Nanobody recognition of an antibiotic biosynthesis monooxygenase

A helical tyrosine, offering both an aromatic face and a hydroxyl group, marked the centre of this site on an antibiotic biosynthesis monooxygenase from Actinomycetota. The binder was a nanobody. All structures and binding outcomes described here were computed, not measured.

Target sequence: MLVVTRYVVPAEEADDFSGLAAAALEALTARPGCTAGWVGRAVDDATLWTLTTTWTNVGAYRRALSAYDVKVRAVPLMYRAVDEATAYEPIVTWSPGSGTQNHEPARSVDADAAHPGE

Starting nanobody: QVQLQESGGGLVQPGGSLRLSCAASGFTSSLDSMYWVRQAPGEGREWVSVIFLSDGYTYYADSVKGRFTIARDNVKNTLYLLMDSLKSDDTAVYYCAASEDEVFTLREVDHWGQGTQVTVSS

Computed backbone of the complex, before any changes:
Amino acid sequence: MLVVTRYVVPAEEADDFSGLAAAALEALTARPGCTAGWVGRAVDDATLWTLTTTWTNVGAYRRALSAYDVKVRAVPLMYRAVDEATAYEPIVTWSPGSGTQNHEPARSVDADAAHPGE
Amino acid sequence: QVQLQESGGGLVQPGGSLRLSCAASGFTSSLDSMYWVRQAPGEGREWVSVIFLSDGYTYYADSVKGRFTIARDNVKNTLYLLMDSLKSDDTAVYYCAASEDEVFTLREVDHWGQGTQVTVSS
Repeated sequence: MLVVTRYVVPAEEADDFSGLAAAALEALTARPGCTAGWVGRAVDDATLWTLTTTWTNVGAYRRALSAYDVKVRAVPLMYRAVDEATAYEPIVTWSPGSGTQNHEPARSVDADAAHPGE
Repeated sequence: QVQLQESGGGLVQPGGSLRLSCAASGFTSSLDSMYWVRQAPGEGREWVSVIFLSDGYTYYADSVKGRFTIARDNVKNTLYLLMDSLKSDDTAVYYCAASEDEVFTLREVDHWGQGTQVTVSS
């Protein structure tokens, strides 16, 4: 489970936003099932920021959102996100330890029933 | 199968107050969160307020903080927005919205009402 939120932040608010984003990341990454996270800023546009987290599954992410610390420290920030898709199911992943992995999309259950193995 | 119906919009003078209602029906027990969202003339939609149904935690956009109050009557399955100290900038169509999962962007919202017009005119 990959969650990406993007933010447009005026340059004069960058330091305040950075502090809020770090606090949000800390709250999220402390939750069971969070596997990675970062706050990023676009190299070519200092007003564009991301908050990104990865989770073992959608259930872990949903449980994290129910935590009080997340609701206080992360949720208010996340409502400032650009209006676009934020939650993504992994389709292909790679890591040095596990190599490339292909994942079956949940939406393709019917496609699985019609699997190429006919 | 969640249906949302807003009411209580109207014309009000600056500094006035208004209460919006949203009647929820259908499979409302599956809902995680409910929202008020507004759209001013010629503008995009913006979040106004959120209530999380499991614990009653609330969130307000900075533009309405201290002036608006979100509340829910669990017995009536009705969401309210109490709007005080209204300004001309509050003129918009106000939508009730709901989701089975907590969401942070408008495109992720599962259920929308039809909207009720609020006009603040001097």

Numbering runs sequentially along each chain and follows no antibody scheme. The target's tyrosine, Y79, lay among the nonpolar L65, V75, P76 and M78, flanked by basic R62 and K71 and an acidic loop spanning A81 to A87. The nanobody's CDR2 met the helical surface, while CDR3 reached from there along the loop. Each step edited the parent sequence, meaning the best design up to that point, and was compared with it.

1. V103->T + F104->Y + E108->S, all in CDR3, was predicted to diminish binding sharply. In the parent, F104 had rested against the target's L65, V75, M78 and Y79, while the V103 backbone hydrogen-bonded to Y79 and E108 to T86. The variant could not be placed reliably. A new hydroxyl in the nonpolar patch may have been costly, but the edits were not tested separately.

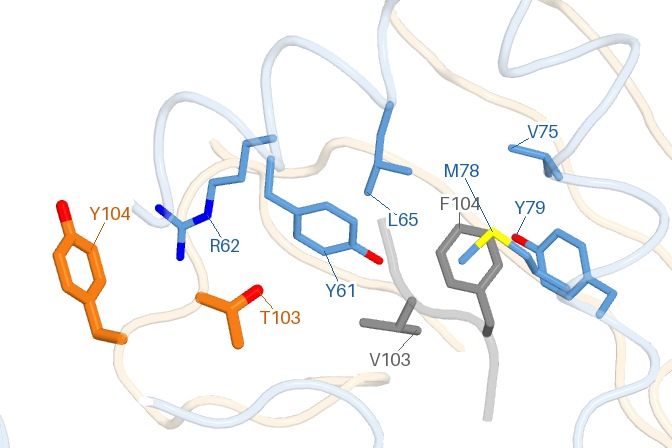
F104->Y and V103->T overlaid on the parent's pose near target L65, V75, M78 and Y79, with old side chains gray, new ones orange and target residues blue. Here and below, any dashes link polar atoms that lie close in one sampled model; the description keeps to bonds found in a majority of the models.

2. V50->Y, in CDR2, ranked far lower than the parent sequence. The compact valine had touched the target's Y79, as did the nanobody's Y35, W47 and Y59. With tyrosine there, no dependable complex emerged, suggesting that this aromatic cluster had no room for another ring.

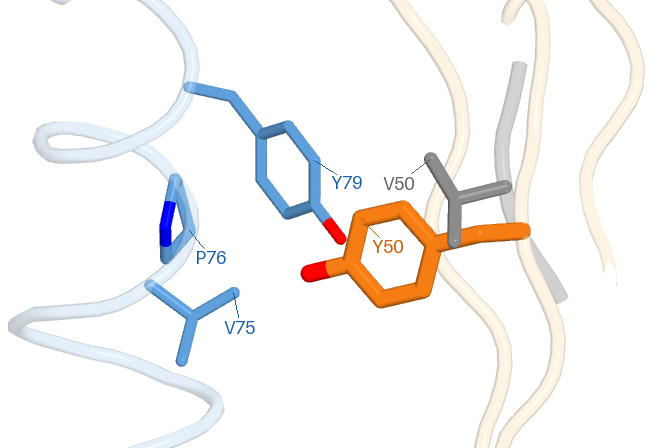
V50->Y beside target V75, P76 and Y79.

3. D55->E + E102->I + T105->G was expected to hurt badly. D55 in CDR2 had formed a salt bridge with the target's K71. In CDR3, E102 had leaned on target L65, and T105 had touched D83 and hydrogen-bonded to the E84 backbone. The variant's position was uncertain, leaving a longer acid, a lost charge and a more flexible loop all as possible causes.

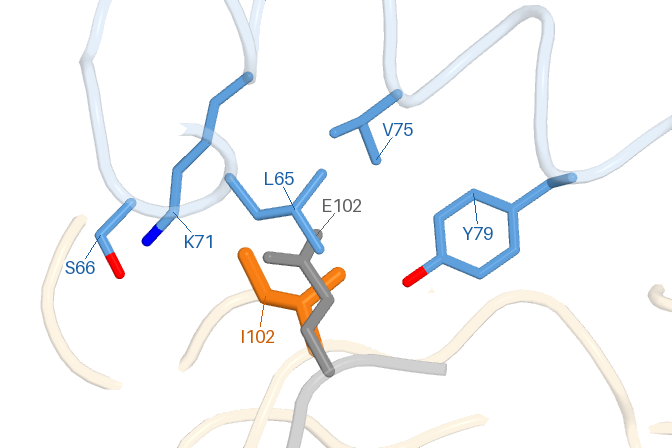
E102->I near target L65, K71, V75 and Y79.

4. Y59->W + V103->F + F104->I was predicted to be very harmful. Y59 in CDR2 had covered the target's P76 and Y79, next to the nonpolar patch occupied by the nanobody's F104. The edits enlarged two side chains near Y79 and took the ring from position 104. A poorer fit of shapes was plausible, although no trustworthy pose was available to confirm it.

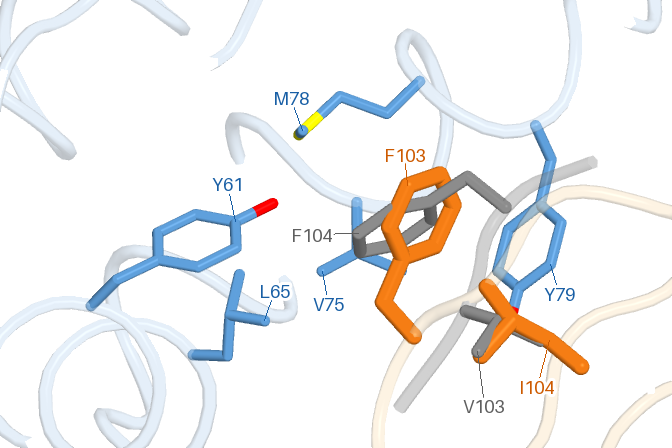
F104->I and V103->F overlaid on the parent's pose, with target L65, V75, M78 and Y79.

5. With Y57->D + Y59->F in CDR2, the design ranked much lower. Y57 had lain against the target's K71 and hydrogen-bonded to its backbone, and Y59 had met P76 and Y79. The variant had no well-defined placement. Aspartate might pair with a lysine's charge, but it cannot cover the hydrocarbon stem as a ring does; the loss of the Y59 hydroxyl may also have mattered.

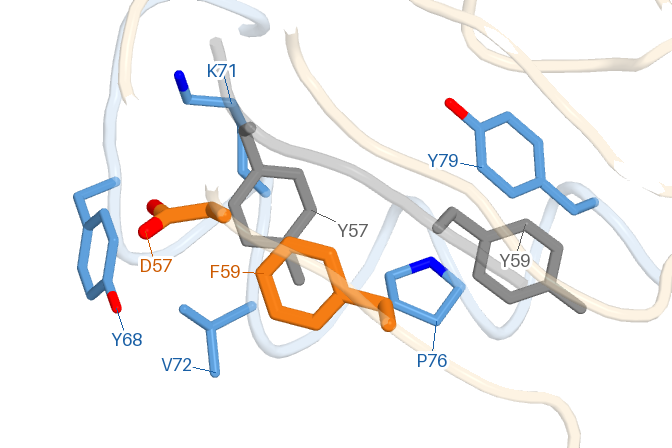
Y57->D and Y59->F near target K71, P76 and Y79.

6. Y57->F + D101->H was predicted to boost binding and gave the new parent sequence. F57 kept a ring against the target's K71 without the backbone hydrogen bond, so that bond appeared dispensable. In CDR3, H101 stayed against target R62, replacing the aspartate's salt bridge with a hydrogen bond, and the nanobody's R107 lost touch with target A85. These contacts did not readily explain the gain, which could not be assigned to either edit.

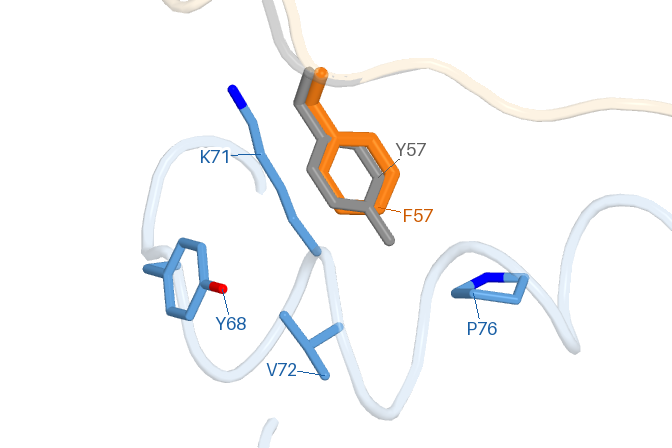
Y57->F beside target Y68, K71, V72 and P76.

7. For Y59->K + F104->V + E108->H, predicted binding was greatly diminished. The edits removed rings that had met the target's Y79 from both CDR2 and CDR3, along with a glutamate that had hydrogen-bonded to the side chain and backbone of target T86. No reliable arrangement was found, perhaps because the helical patch and the loop both lost partners.

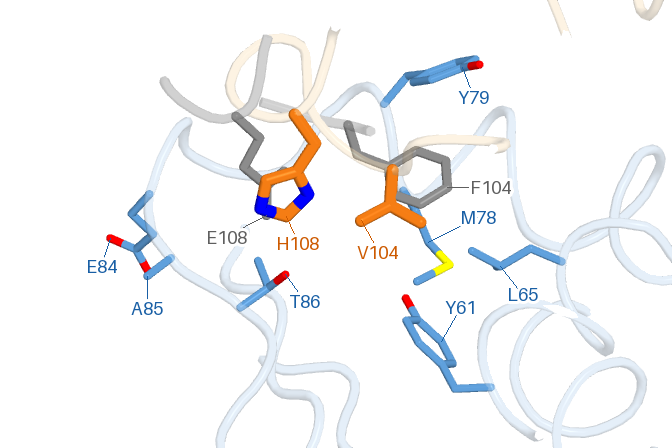
F104->V and E108->H with target L65, M78, Y79 and T86.

8. T105->V, in CDR3, ranked higher and was carried forward. Threonine had touched the target's D83 and E84 and hydrogen-bonded to the E84 backbone, whereas valine nestled against D83 and T86. The two side chains have nearly the same shape, with a methyl replacing a hydroxyl. This single edit therefore suggested that nonpolar contact suited the position better, despite the acidic neighbours.

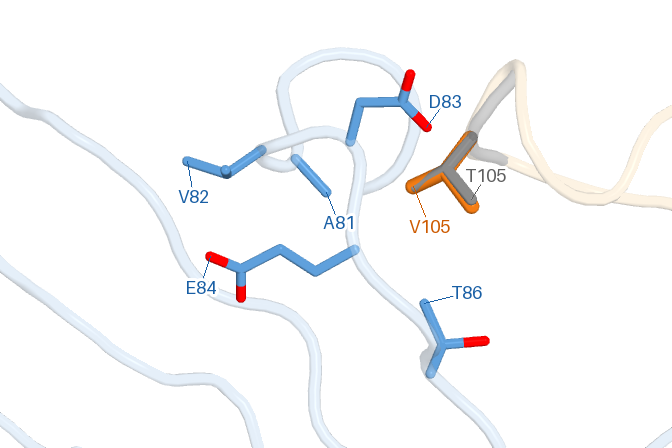
T105->V against the target loop at A81, D83, E84 and T86.

9. F52->L, in CDR2, was expected to help, and it entered the parent sequence. Leucine touched the target's K71 just as phenylalanine had, while the nanobody's E102 moved from target L65 to Y79. The smaller side chain may have let CDR3 settle differently, since its own contact gave no clear reason for the improvement.

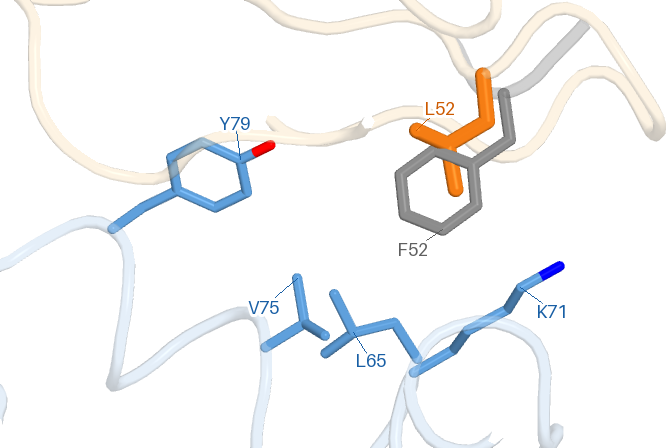
F52->L near target L65, K71, V75 and Y79.

10. S29->F + L53->A + P106 in place of leucine (L106->P) was predicted to be helpful, and all three edits were kept. Positions 29 in CDR1 and 53 in CDR2 made no lasting target contact before or after. In CDR3, proline, which lacks an amide hydrogen, traded leucine's backbone hydrogen bond to target D83 for close packing. The framework's R45 gained a salt bridge with D83, F57 reached target V75 and V105 reached A81, while Y35 and the V103 backbone loosened their hold on Y79. Proline may have stiffened the loop usefully, but its share was not isolated.

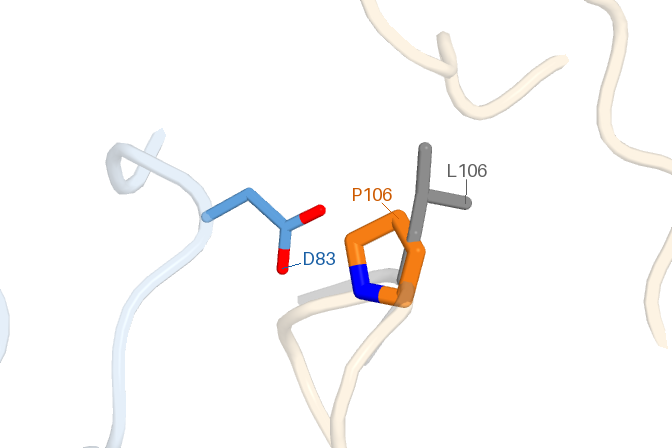
L106->P beside target D83.

11. H101->W + E102->I + R107->W, in CDR3, ranked far lower. W101 still touched the target's R62 but made no hydrogen bond, and I102 lay on target L65 where glutamate had hydrogen-bonded to Y79. W107 retained the backbone bond to target D83. The nanobody also shifted, taking F57 from target V75 to Y68. Hydrophobic bulk seemed a poor substitute for the directional polar contacts.

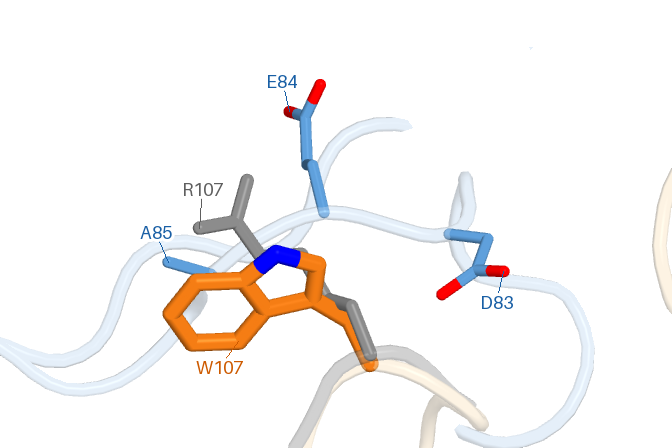
R107->W along target D83, E84 and A85.

12. H101->R + V103->S was expected to hurt. Arginine remained against the target's R62 but lost the histidine's hydrogen bond, although the nanobody's E102 backbone gained one to R62. Position 103 only grazed target Y79 with either side chain. Bringing two positive charges together was the likelier cause, though it was not tested alone.

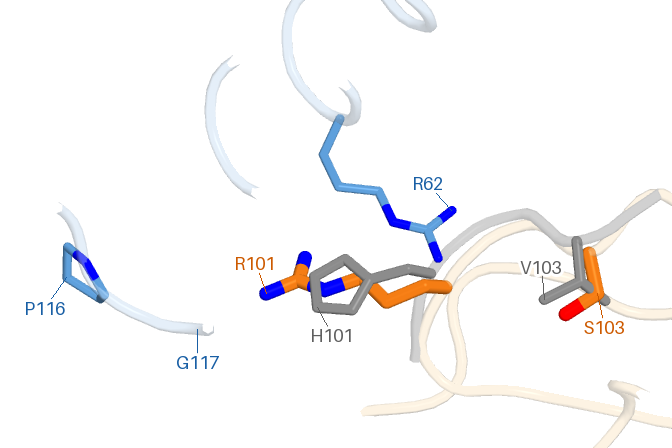
H101->R and V103->S with target R62, P116 and G117.

13. S30->M + F104->A + R107->L was predicted to diminish binding severely. Position 30 in CDR1 still had no stable target contact. A104 touched target V75 and made a backbone hydrogen bond to Y79, but no longer spanned the nonpolar patch. In a shifted pose, L107 left the acidic loop for target Y61 and L65, and H101 and E102 lost their hydrogen bonds. V105 moved onto target V75 and M78, apparently filling space vacated by the ring.

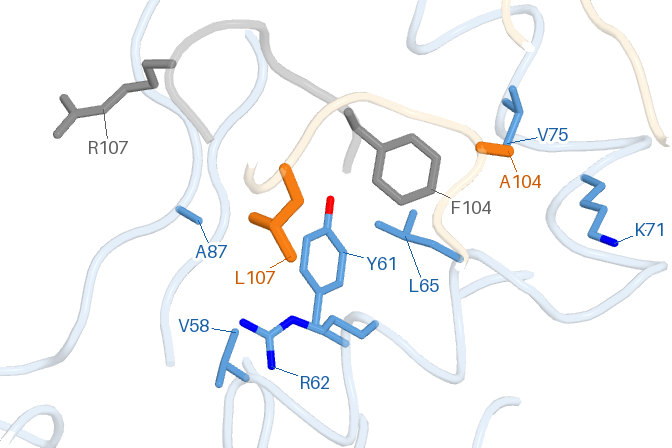
F104->A and R107->L, with the parent overlaid on the variant's pose, near target Y61, R62, L65 and V75.

14. R107->S was predicted to be harmless, ranking about level, and the parent sequence kept its arginine. That side chain had stretched along the target's D83, E84 and A85. Serine gave up this packing, but preserved the backbone hydrogen bond to D83 and added one from its side chain. The main chain here seemed to matter more than side-chain length or charge.

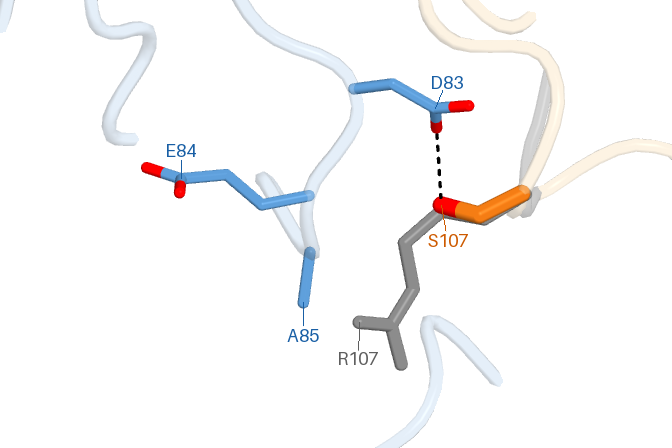
R107->S beside target D83, E84 and A85.

15. The design with E102->L + V105->T + P106->L ranked much lower. L102 touched target V75 instead of hydrogen-bonding to Y79. Positions 105 and 106, back to their starting residues, recovered their hydrogen bonds to target E84 and D83, and Y35 and V103 re-engaged Y79. However, R45 lost its salt bridge to D83, and E108 its bond to the target's A87 backbone. The result agreed with steps 8 and 10, although L102 may have contributed.

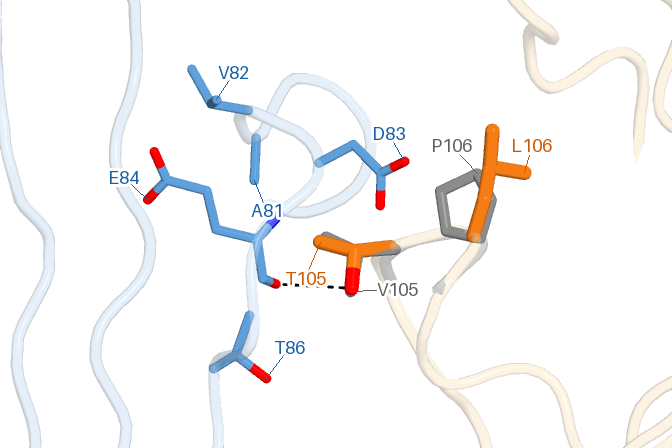
V105->T and P106->L near target A81, D83, E84 and T86.

16. Y35->E + F57->Y + P106->A, one edit in each CDR, was predicted to be highly harmful. Y35 had only brushed the target's Y79, while F57 had lain on K71 and V75, and P106 on D83. No convincing complex was obtained. A charge beside the aromatic cluster or a less constrained CDR3 could have been responsible, as could the restored hydroxyl at 57.

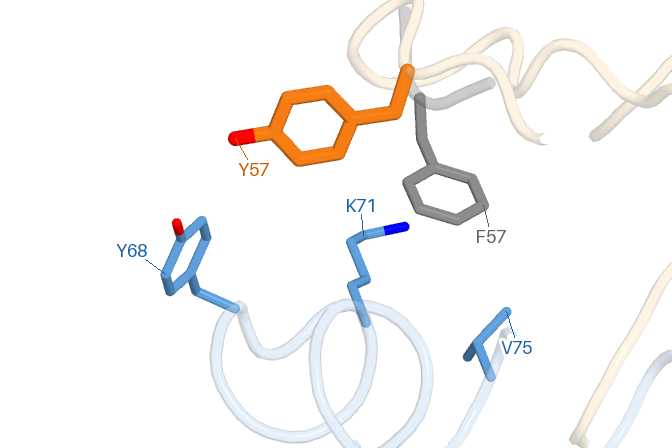
F57->Y overlaid on the parent's pose beside target Y68, K71 and V75.

17. S30->T + F57->P + F104->W was expected to hurt greatly. S30 had had no regular partner on the target, but the other edits removed the aromatic ring from target K71 and V75 and enlarged the one in the nonpolar patch. The resulting pose was too uncertain to interpret. Proline may have distorted CDR2, or tryptophan may have been too large.

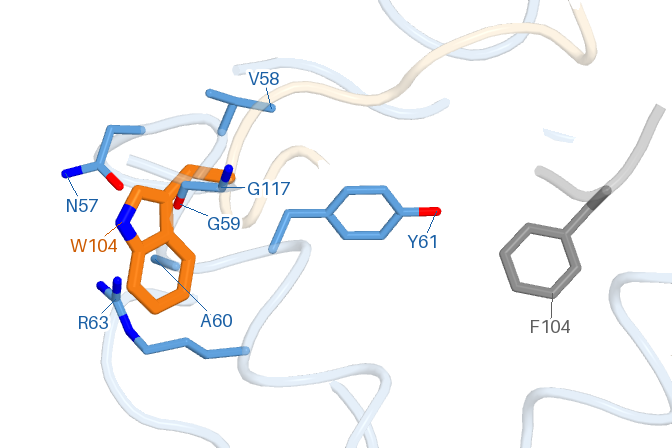
F104->W overlaid on the parent's pose, with target V58, Y61 and R63.

18. V105->N ranked far below the parent sequence. Valine had fitted against the target's A81, D83 and T86, whereas asparagine turned to E84 and hydrogen-bonded to its backbone. The nanobody's nearby R107 lost its backbone bond to D83 and its packing against D83 and E84. As with threonine, a polar bond to E84 appeared to be worth less than valine's nonpolar fit.

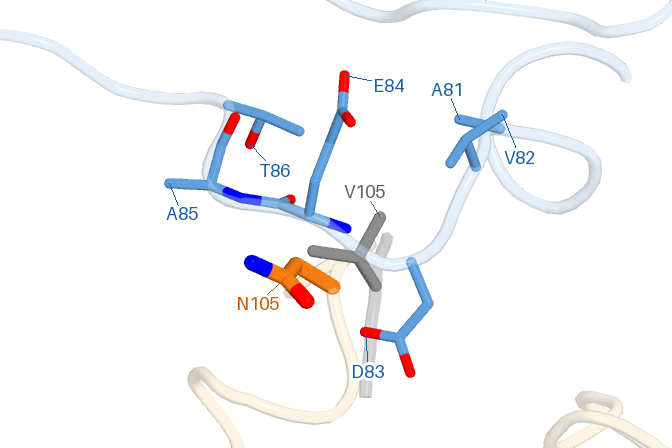
V105->N against target A81, D83, E84 and T86.

The best design overall came from step 10 and ranked far higher than the start. It carried S29->F + F52->L + L53->A + Y57->F + D101->H + T105->V + L106->P, and its interface was modelled with confidence.

Final nanobody: QVQLQESGGGLVQPGGSLRLSCAASGFTFSLDSMYWVRQAPGEGREWVSVILASDGFTYYADSVKGRFTIARDNVKNTLYLLMDSLKSDDTAVYYCAASEHEVFVPREVDHWGQGTQVTVSS

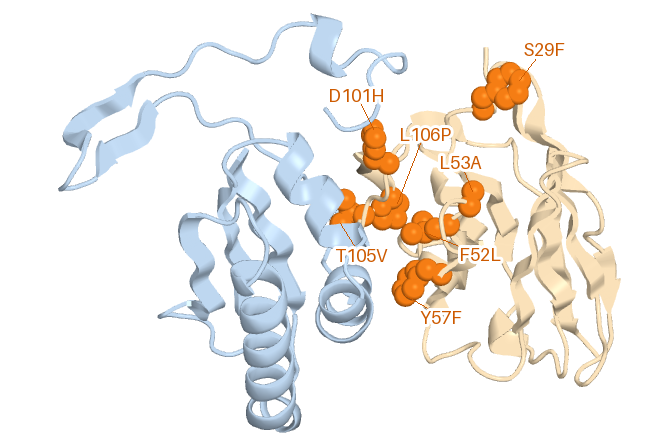
The whole final complex, with the target pale blue, the nanobody pale orange and side chains that differ from the start as orange spheres.

On the target's helical surface, the predictions favored a nonpolar cradle for Y79, built from the nanobody's W47, V50, Y59 and F104, with F104 also covering target L65, V75 and M78. A compact side chain suited position 50. Every variant that replaced F104 ranked far lower, although each carried other edits. At the edges, the favored binder offered target K71 an acid at 55 and a phenyl ring at 57, with leucine preferred to phenylalanine at 52. Its H101 and E102 supplied hydrogen bonds to target R62 and Y79.

Along the acidic loop, the clearest predicted preference was for a small, branched, nonpolar residue at 105. It was accompanied by proline at 106, a salt bridge from R45 to target D83, a backbone bond from 107 to D83, and glutamate at 108 facing target T86 and A87. Position 107 accepted either arginine or serine. The predictions argued most directly against a large ring at 50 and a polar side chain at 105 and, from combined edits only, against resizing F104, removing the aromatic rings at 57 and 59, or setting a positive charge opposite the target's R62.